Two Helices on a Mixed Surface: A Residue-by-Residue Look at One Binder Interface

The target is a DUF4325 domain-containing protein from Spiribacter, and the sequence used here may be only one domain of it. "DUF" marks a family whose function was not known when it was named.

Target sequence: MTSAIKPEGSDLASRATGAALRESIEQSARDDGLATVDLSGVQTLAESFADEAFGVLALRHGVDWVVEHVEFHGASEAVLTTIARVIDRRYPVEVA

The site is a mixed surface. One target helix offers V63, D64, V66, V67 and E68. A neighbouring strand adds V70, E71, F72 and H73. A second helix runs through E77, L80, T81, I83, A84, R85, I87, D88 and R89, with Y91 in the loop just beyond. So a greasy centre (V66, V67, F72, L80, I83, I87) is ringed by acidic residues (D64, E68, E71, E77, D88).

The binder is a 90-residue minibinder that meets this surface with two helices.

Starting binder sequence: MAAAAAGEDELGDEEGRAEARLEFIPLIWKQFILKSEINLLKEEYEELSASGELTEEEQAEFEEHLRELEEMFKEYREERRKLREAAEAQ

Predicted complex (target, then binder):
């Protein structure tokens, strides 16, 4: 089992905590080529937390980077759907 | 505070984009699930291979299973890219 990043608490709701998770993910990806995020026990994942942690990752690095460098352990379908939704939101298709 | 860098630049054609987003979202989380499965299988394979416990037949079965999962990951990526390209072409 790799060293996993486990955010504190079962109700992840703050942008500050989301930004801290994002920084840990970027560090692990730089150091190990993969960030493992343990979301077991997470009951709710606020959109603002998810956007700051994963949406901004997709904005900065692209969706392909996120799906290739981040793995989730123990995440429910509802949690993964929220993560995918914020990633989708940051990957707009509009061309002016 | 005005650095709310989350864009407020949503584009307005809500119905067409909502449908594309519904298809895009399942593909993303399926890729996350597959990534976990692929990594777990690779770890199992490396452990068994290092111990010398795999026959050639068992090794081929692991490699085929891994190839199948990686192909599914690629299929989801390709479908996701097609959805993006279709939306950009509209």

In the starting model, binder helix 1 lays F24, I25, I28, W29, Q31, F32 and I33 along the site, while K35, S36 and N39 reach its polar edge. Binder helix 2 adds F73 and four arginines: R77, R80, R81 and R84. Structures and outcomes alike come from a prediction model's view of the interface; none is a lab measurement. Each variant below is compared with the best design so far, which at first is the starting binder.

1. I wonder if you could help me understand the effect of A6Y/Q31Y/F32L on how well the binder recognises the target. Predicted recognition suffers badly, and all three swaps are dropped. A6 sits in a loop with no steady target contact. On helix 1, Q31 lies against target V67, and F32 fills the greasy centre beside V66, V67, F72 and I87. In the variant, the model can no longer settle on a placement for the binder. Leucine is greasy but smaller than phenylalanine and not aromatic, so F32→L may cost some filling, though the three swaps can't be separated.

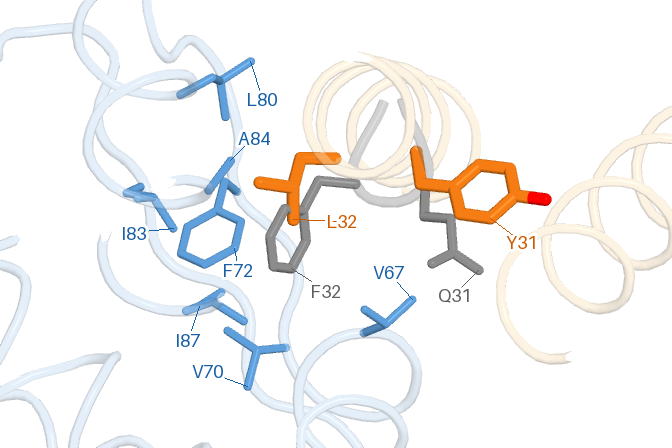
Close-up of F32→L and Q31→Y, with the old side chain in gray, the new one in orange and target residues V67, V70, F72, L80, I83, A84 and I87 in blue. Each close-up shows one of several predicted models, with close polar atoms joined by dashes; the description keeps to bonds found in a majority of the models.

2. Does binding survive R84→L intact? Yes, the prediction is about the same, and the best design so far keeps its arginine. R84 is on helix 2, where it hydrogen-bonds to target Y91 and rests against it. L84 loses the hydrogen bond but still lies against Y91. A likely reading is that greasy contact with the tyrosine ring makes up for the lost polar one.

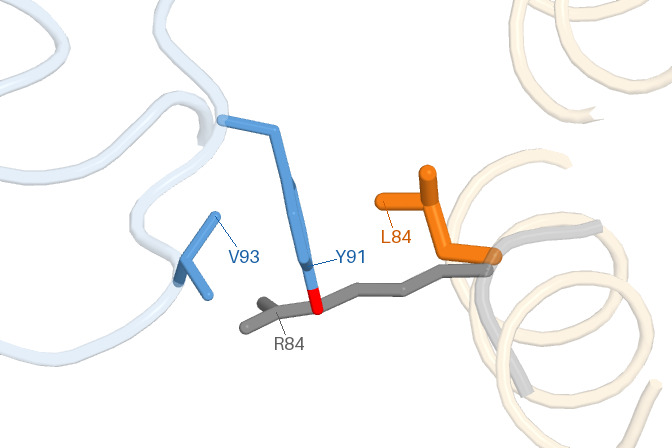
Close-up of R84→L, with target residues Y91 and V93.

3. Would it be possible for you to tell me how binding shifts, if at all, with the F24→I/N39→G/K42→R variant of this binder? It shifts strongly upward in the prediction, and all three swaps are carried forward. All are on helix 1. F24 lies against target D88 and Y91, while I24 only grazes D88. N39 hydrogen-bonds to E71, and G39 hardly reaches it. Position 42 has no steady target contact before or after. The swapped positions therefore lose contact, yet others gain it: I28 now meets D88, F32 meets I83, and K35 meets E71. Perhaps smaller side chains at 24 and 39 let helix 1 settle closer, but the trio can't be divided.

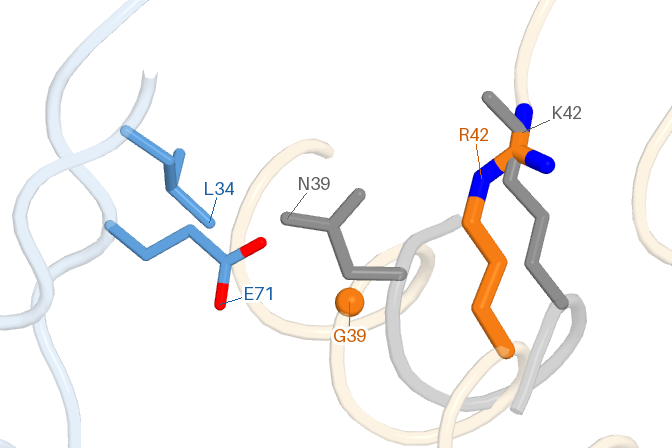
Close-up of N39→G and K42→R, with target residues L34 and E71.

4. I wonder if you could help me understand the effect of I33→T on how well the binder recognises the target. Predicted recognition looks essentially the same, so I33 stays. This helix 1 residue lies against target L80. Threonine, smaller and more polar, leaves only a light touch there. The model seems to ask little of this position, perhaps because L80 has other binder neighbours, such as W29.

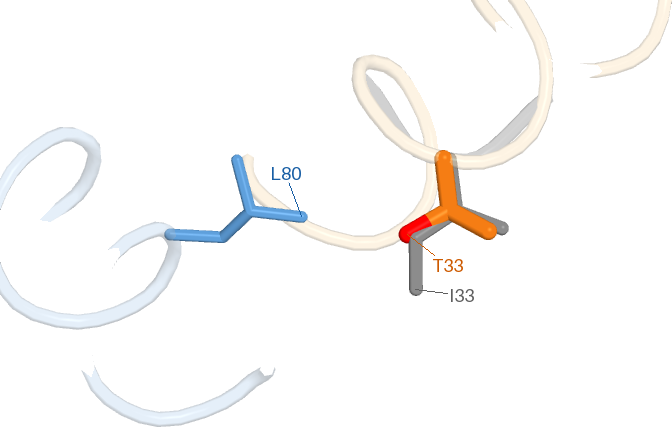
Close-up of I33→T, with target residue L80.

5. Does binding survive K35→N intact? No, it is predicted to weaken, and K35 is kept. The lysine on helix 1 hydrogen-bonds to the backbone of target E68 and lies along E68 and E71. N35 is shorter and uncharged; it hydrogen-bonds to the backbone of V67 instead and loses its steady contact with both glutamates. The likely cost is a positive charge taken away from two negative ones, which one replacement hydrogen bond doesn't repay.

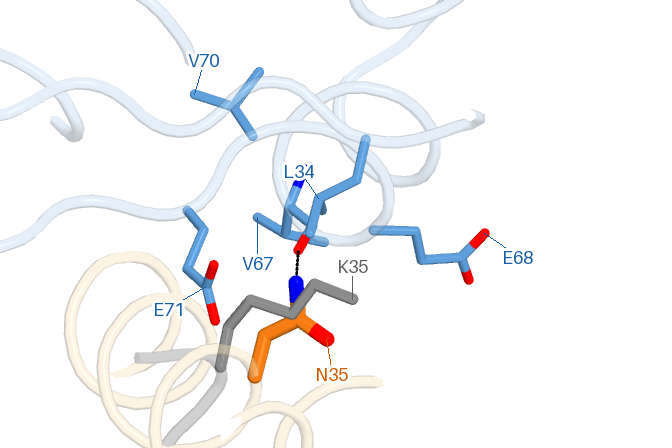
Close-up of K35→N, with target residues L34, V67, E68, V70 and E71.

6. Would it be possible for you to tell me how binding shifts, if at all, with the I24→K/F73→M/R77→S variant of this binder? It shifts sharply downward in the prediction, and none of the swaps is kept. On helix 1, I24 only grazes target D88, and K24 finds no steady partner. On helix 2, F73 lies against V67 and E68, while M73 holds only V67. R77 forms a salt bridge with E68; S77 merely brushes D64. Elsewhere, W29 loses T81 and R84 loses a salt bridge with D88. Removing the charge at 77 is a plausible cause, since serine can't pair with E68, but the other two swaps may share the blame.

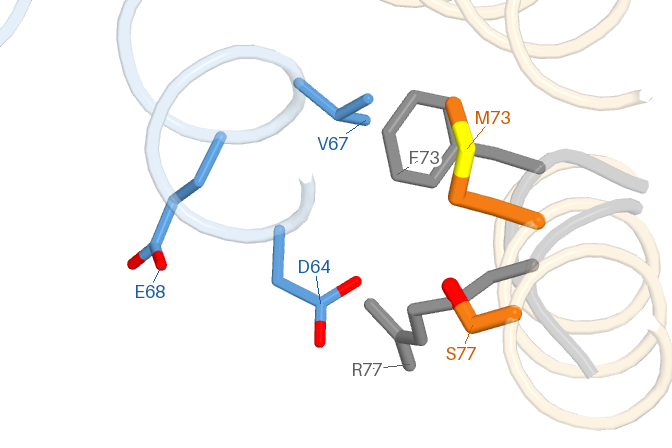
Close-up of F73→M and R77→S, with target residues D64, V67 and E68.

7. I wonder if you could help me understand the effect of R80→V on how well the binder recognises the target. Predicted recognition suffers, and R80 stays. This helix 2 arginine forms a salt bridge with target D64 and lies against V63. V80 has no steady target contact, and I28 on helix 1 also loses V63. The simplest inference is that valine, short and uncharged, can't answer the negative charge of D64.

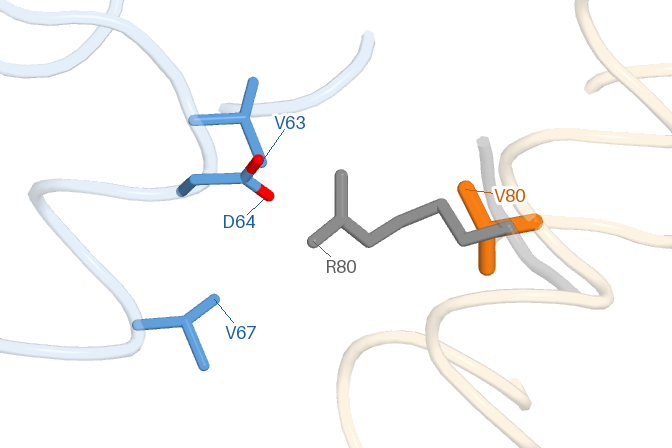
Close-up of R80→V, with target residues V63, D64 and V67.

8. Does binding survive I28→V intact? No, it is predicted to weaken, and the isoleucine is kept. From helix 1, I28 touches target V63, A84 and D88. V28 keeps only A84. Other losses come with it: W29 leaves T81, and R81 gives up its salt bridge with D64. Valine is just as greasy but one carbon smaller, so it probably fills this spot less well.

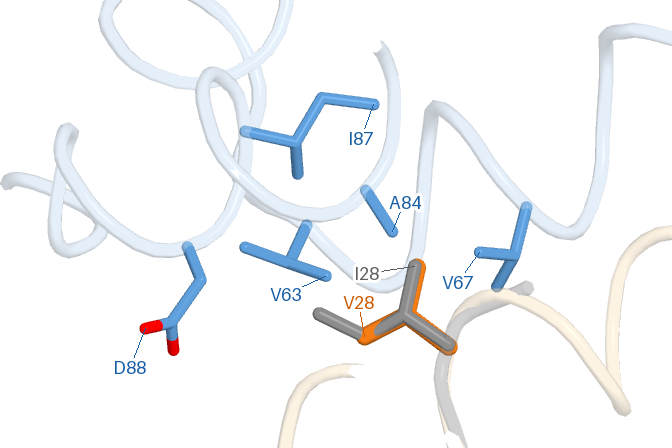
Close-up of I28→V, with target residues V63, V67, A84, I87 and D88.

9. Would it be possible for you to tell me how binding shifts, if at all, with the I25→S variant of this binder? It shifts downward in the prediction, and I25 remains. This helix 1 residue lies across target A84, R85 and D88. S25 keeps only D88, while R21 and R84 both lose their salt bridges with that same aspartate. Serine is small and polar, so it likely gives up the greasy cover that isoleucine provides here.

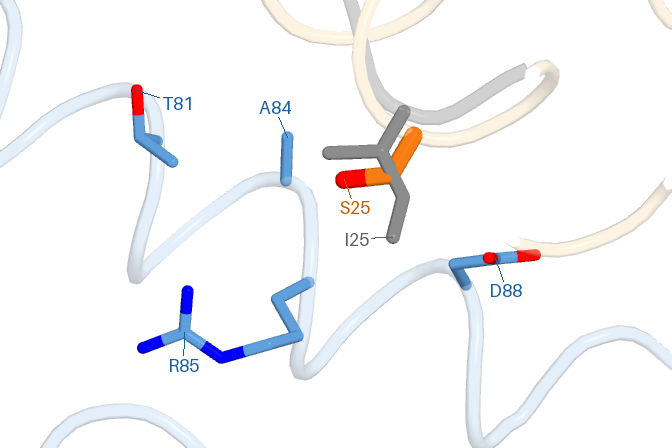
Close-up of I25→S, with target residues T81, A84, R85 and D88.

10. I wonder if you could help me understand the effect of I28→V/Q31→N/K35→R on how well the binder recognises the target. Predicted recognition suffers badly, and the best design so far is unchanged. In that design, these helix 1 residues span the site: I28 on target V63, A84 and D88, Q31 on V67, and K35 on E68 and E71 with a hydrogen bond to the backbone of E68. With all three swapped, no placement is trustworthy. I28→V is already predicted to weaken binding by itself, so it may contribute, but the shares of Q31→N and K35→R are unknown.

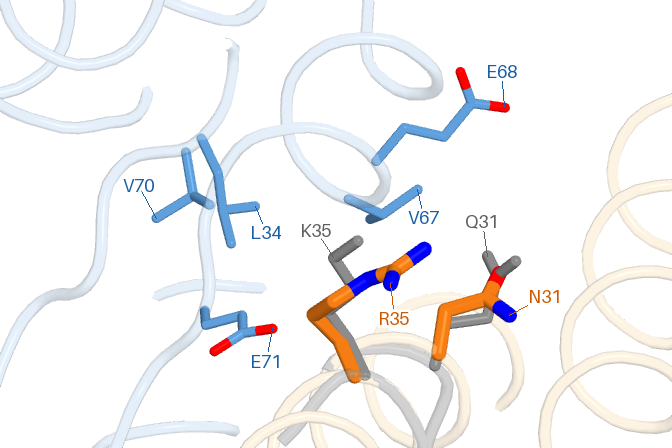
Close-up of K35→R and Q31→N, with target residues L34, V67, E68, V70 and E71.

11. Does binding survive I24→P/F32→Y/L40→Y intact? No, it is predicted to weaken drastically, and the variant is set aside. All three positions are on helix 1. I24 grazes target D88, L40 grazes H73, and F32 is buried among V66, V67, F72, I83 and I87. After the swaps the model finds no dependable pose. Tyrosine is aromatic like phenylalanine but brings a polar hydroxyl, which may sit poorly in such greasy surroundings. Proline at 24 could also disturb the helix, and nothing here separates the two effects.

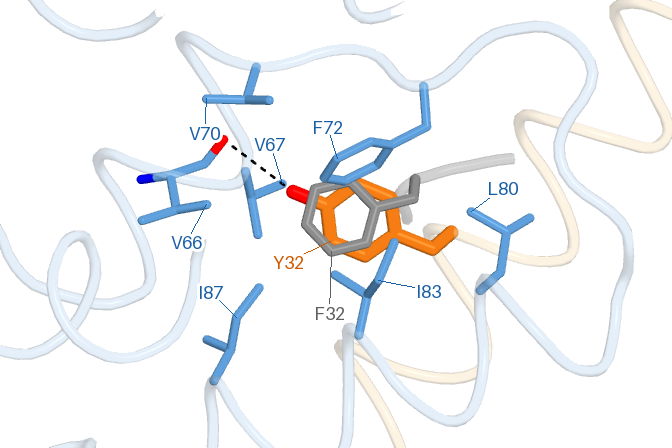
Close-up of F32→Y, with target residues V66, V67, V70, F72, L80, I83 and I87.

12. Would it be possible for you to tell me how binding shifts, if at all, with the Q31→V/E46→D/E88→Q variant of this binder? It shifts sharply downward in the prediction, and nothing is carried forward. Q31, on helix 1, lies against target V67. E46, also on helix 1, has no steady contact, and E88 on helix 2 only grazes P92 and V93. The variant has no reliable pose. Valine should suit a greasy neighbour like V67, so the contacts don't explain the size of this drop.

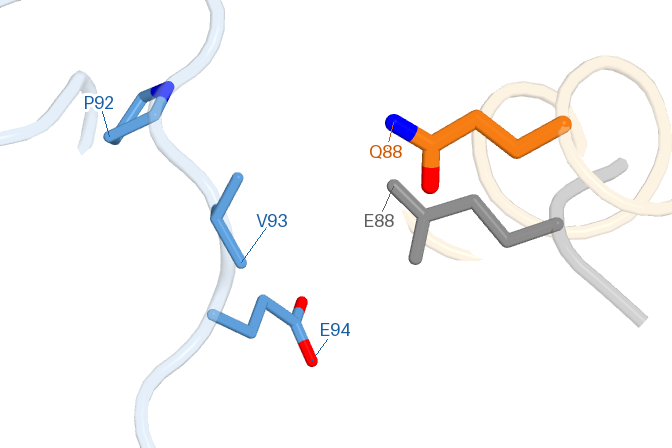
Close-up of E88→Q, with target residues P92, V93 and E94.

13. I wonder if you could help me understand the effect of R81→K on how well the binder recognises the target. Predicted recognition looks essentially the same, and R81 stays in the best design so far. From helix 2, R81 forms a salt bridge with target D64, and K81 forms one too. Both side chains are long and positively charged, which probably accounts for the even result.

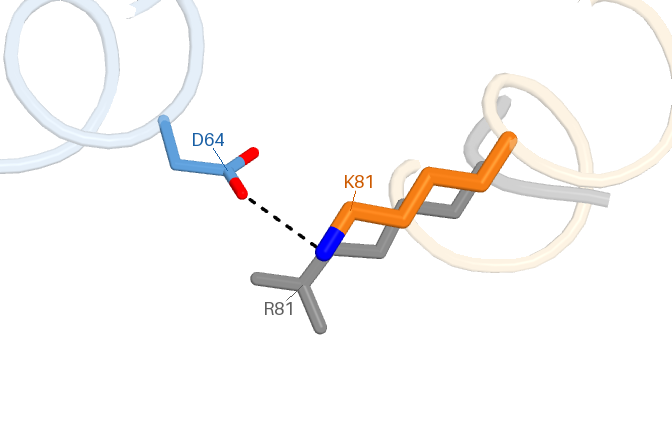
Close-up of R81→K, with target residue D64.

14. Does binding survive R81→H intact? Yes, and it is predicted to improve, so H81 is carried forward. The partner is still target D64, but a hydrogen bond replaces the arginine's salt bridge. Histidine is shorter and less strongly charged, yet it keeps a polar link to the aspartate. Why that should beat arginine isn't clear from the contacts.

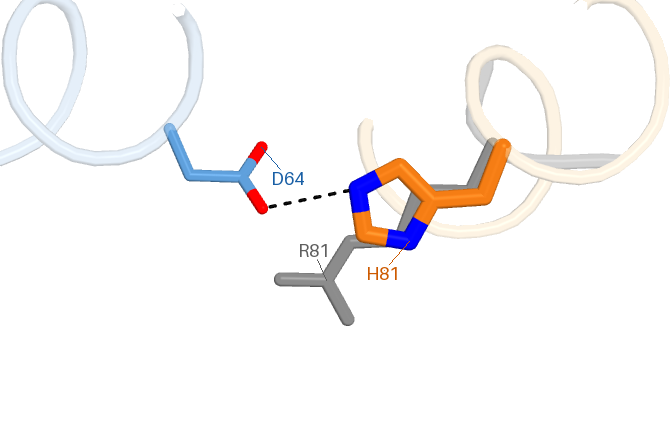
Close-up of R81→H, with target residue D64.

15. Would it be possible for you to tell me how binding shifts, if at all, with the R80→V variant of this binder, now that H81 sits beside it? It shifts downward in the prediction, and R80 is kept. The arginine's salt bridge with target D64 disappears, V80 finds no steady contact, and I28 again loses V63. H81 evidently doesn't make R80 dispensable; a full positive charge near D64 still seems to matter.

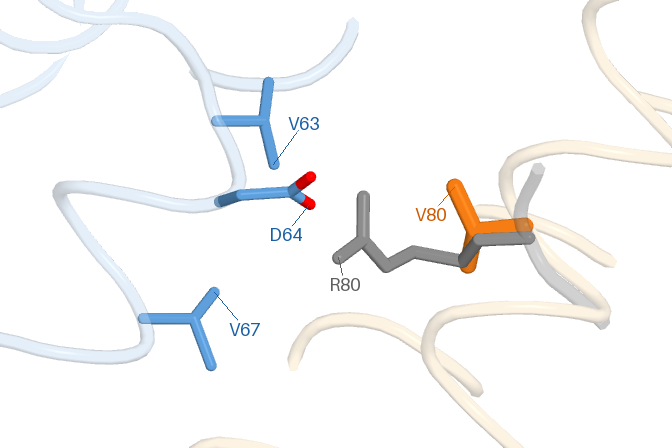
Close-up of R80→V, with target residues V63, D64 and V67.

16. I wonder if you could help me understand the effect of W29→E/K30→I/E85→A on how well the binder recognises the target. Predicted recognition looks essentially the same, and the swaps are not adopted. On helix 1, W29 lies against target E77, L80 and T81. E29 still touches L80 and hydrogen-bonds to T81, but it puts a negative charge near that of E77. Position 30, on helix 1, and position 85, on helix 2, have no steady contact either way. The new hydrogen bond may offset the repulsion, though the three swaps were made together.

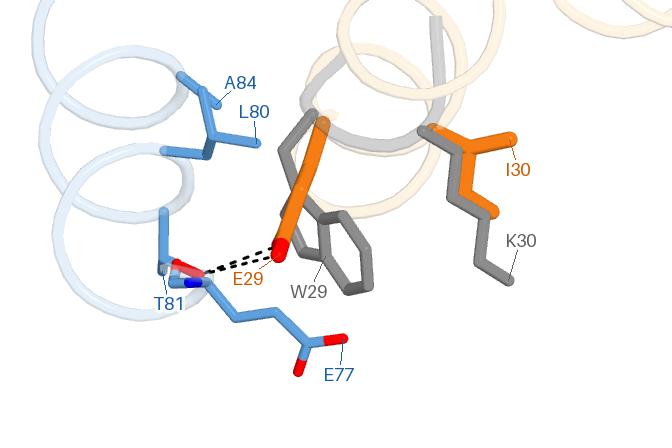
Close-up of W29→E and K30→I, with target residues E77, L80, T81 and A84.

17. Does binding survive W29→H intact? Yes, it is predicted to hold steady, and W29 stays for now. H29 keeps target E77 and L80 but loses T81, and nearby I33 lets go of L80. Histidine is smaller than tryptophan, so some lost contact is unsurprising. That the prediction holds suggests the tryptophan's bulk isn't essential.

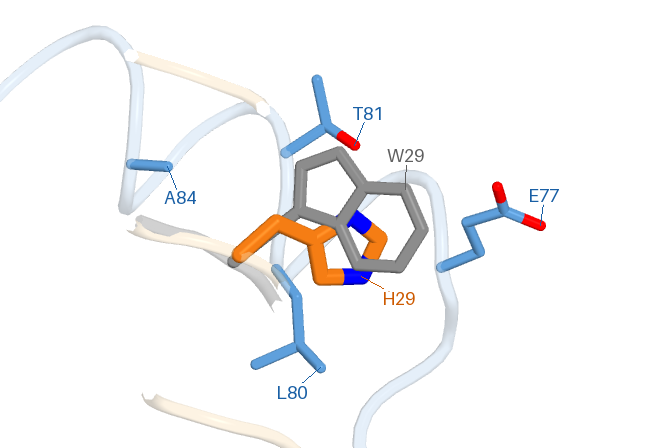
Close-up of W29→H, with target residues E77, L80, T81 and A84.

18. Would it be possible for you to tell me how binding shifts, if at all, with the W29→F/K35→R/F73→L variant of this binder? It shifts downward in the prediction, and all three swaps are dropped. On helix 1, F29 keeps target E77 and L80 but not T81. R35 holds E71 yet loses E68, including the hydrogen bond to its backbone. On helix 2, L73 loses both V67 and E68. There are gains too: F32 reaches A84, and the backbone of G39 hydrogen-bonds to E71. The losses around E68 and V67 probably outweigh them, but no single swap can be blamed.

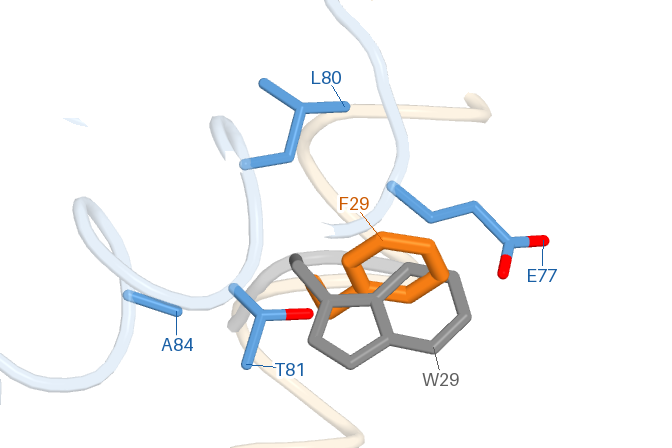
Close-up of W29→F, with target residues E77, L80, T81 and A84.

19. I wonder if you could help me understand the effect of W29→A/E46→Y/E88→A on how well the binder recognises the target. Predicted recognition improves, and all three swaps are carried forward. On helix 1, W29 covers target E77, L80 and T81, while the much smaller A29 only grazes L80, T81 and A84. Y46 has no steady contact, just like E46 before it. On helix 2, E88 brushes Y91, and A88 touches nothing steadily. Since direct contact shrinks, the contacts don't explain the gain, and the credit can't be assigned to any one swap.

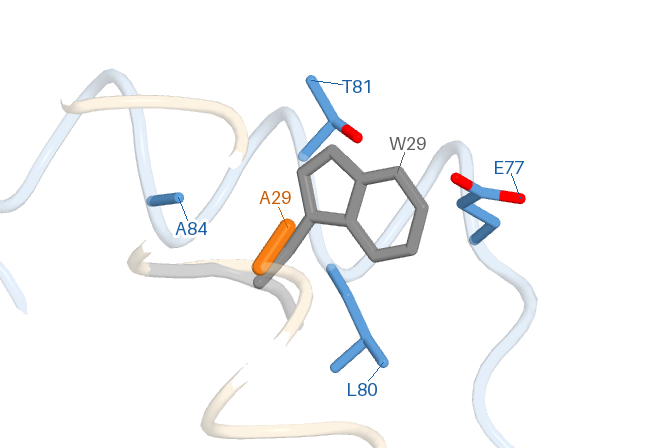
Close-up of W29→A, with target residues E77, L80, T81 and A84.

The best design overall is this last variant. It carries F24→I, W29→A, N39→G, K42→R, E46→Y, R81→H and E88→A, and it is predicted to be far better than the starting binder, with a confident modelled interface.

Final binder sequence: MAAAAAGEDELGDEEGRAEARLEIIPLIAKQFILKSEIGLLREEYYELSASGELTEEEQAEFEEHLRELEEMFKEYREERHKLREAAAAQ

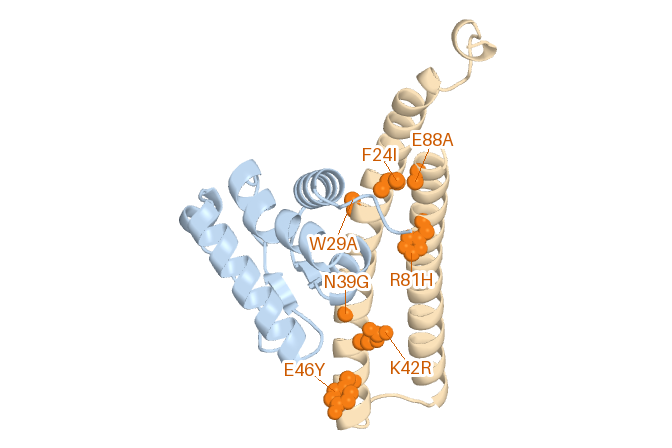
The whole final complex, with the target in pale blue, the binder in pale orange and the side chains that differ from the start as orange spheres.

What does this target want from a binder? The predictions favor a greasy ridge on helix 1 with positive charge around it. I25 and I28 should stay bulky and greasy: serine at 25 and valine at 28 each weaken the prediction alone. F32 sits deepest in the greasy centre, and keeping phenylalanine is the cautious choice, although leucine and tyrosine were tried only alongside other swaps. The same caution covers Q31, whose three replacements all appeared in variants that lost their pose, and F73, whose methionine and leucine versions came in losing groups.

Around the rim, the acidic residues call for partners. K35 serves E68 and E71; asparagine is worse alone, and arginine has appeared only in losing groups. R80 should keep its charge for D64, since valine fails with either neighbour at 81. Position 81 is more flexible: arginine, lysine and histidine all reach D64, with histidine favored. R77 pairs with E68, and its loss coincided with a large drop. R21 and S36 also make polar contacts, with D88 and the backbone of F72, but neither was varied.

Other positions are forgiving. I33 tolerates threonine, and R84 tolerated leucine in the starting binder. Position 29 doesn't need tryptophan: histidine holds steady, and alanine belongs to the best design. Isoleucine at 24 and glycine at 39 also arrived in a strongly favored group, so smaller side chains there are worth keeping, with the credit still shared. What to avoid, then, is trimming the greasy ridge, stripping positive charge facing D64 or E68, and assuming that more contact always means a better prediction.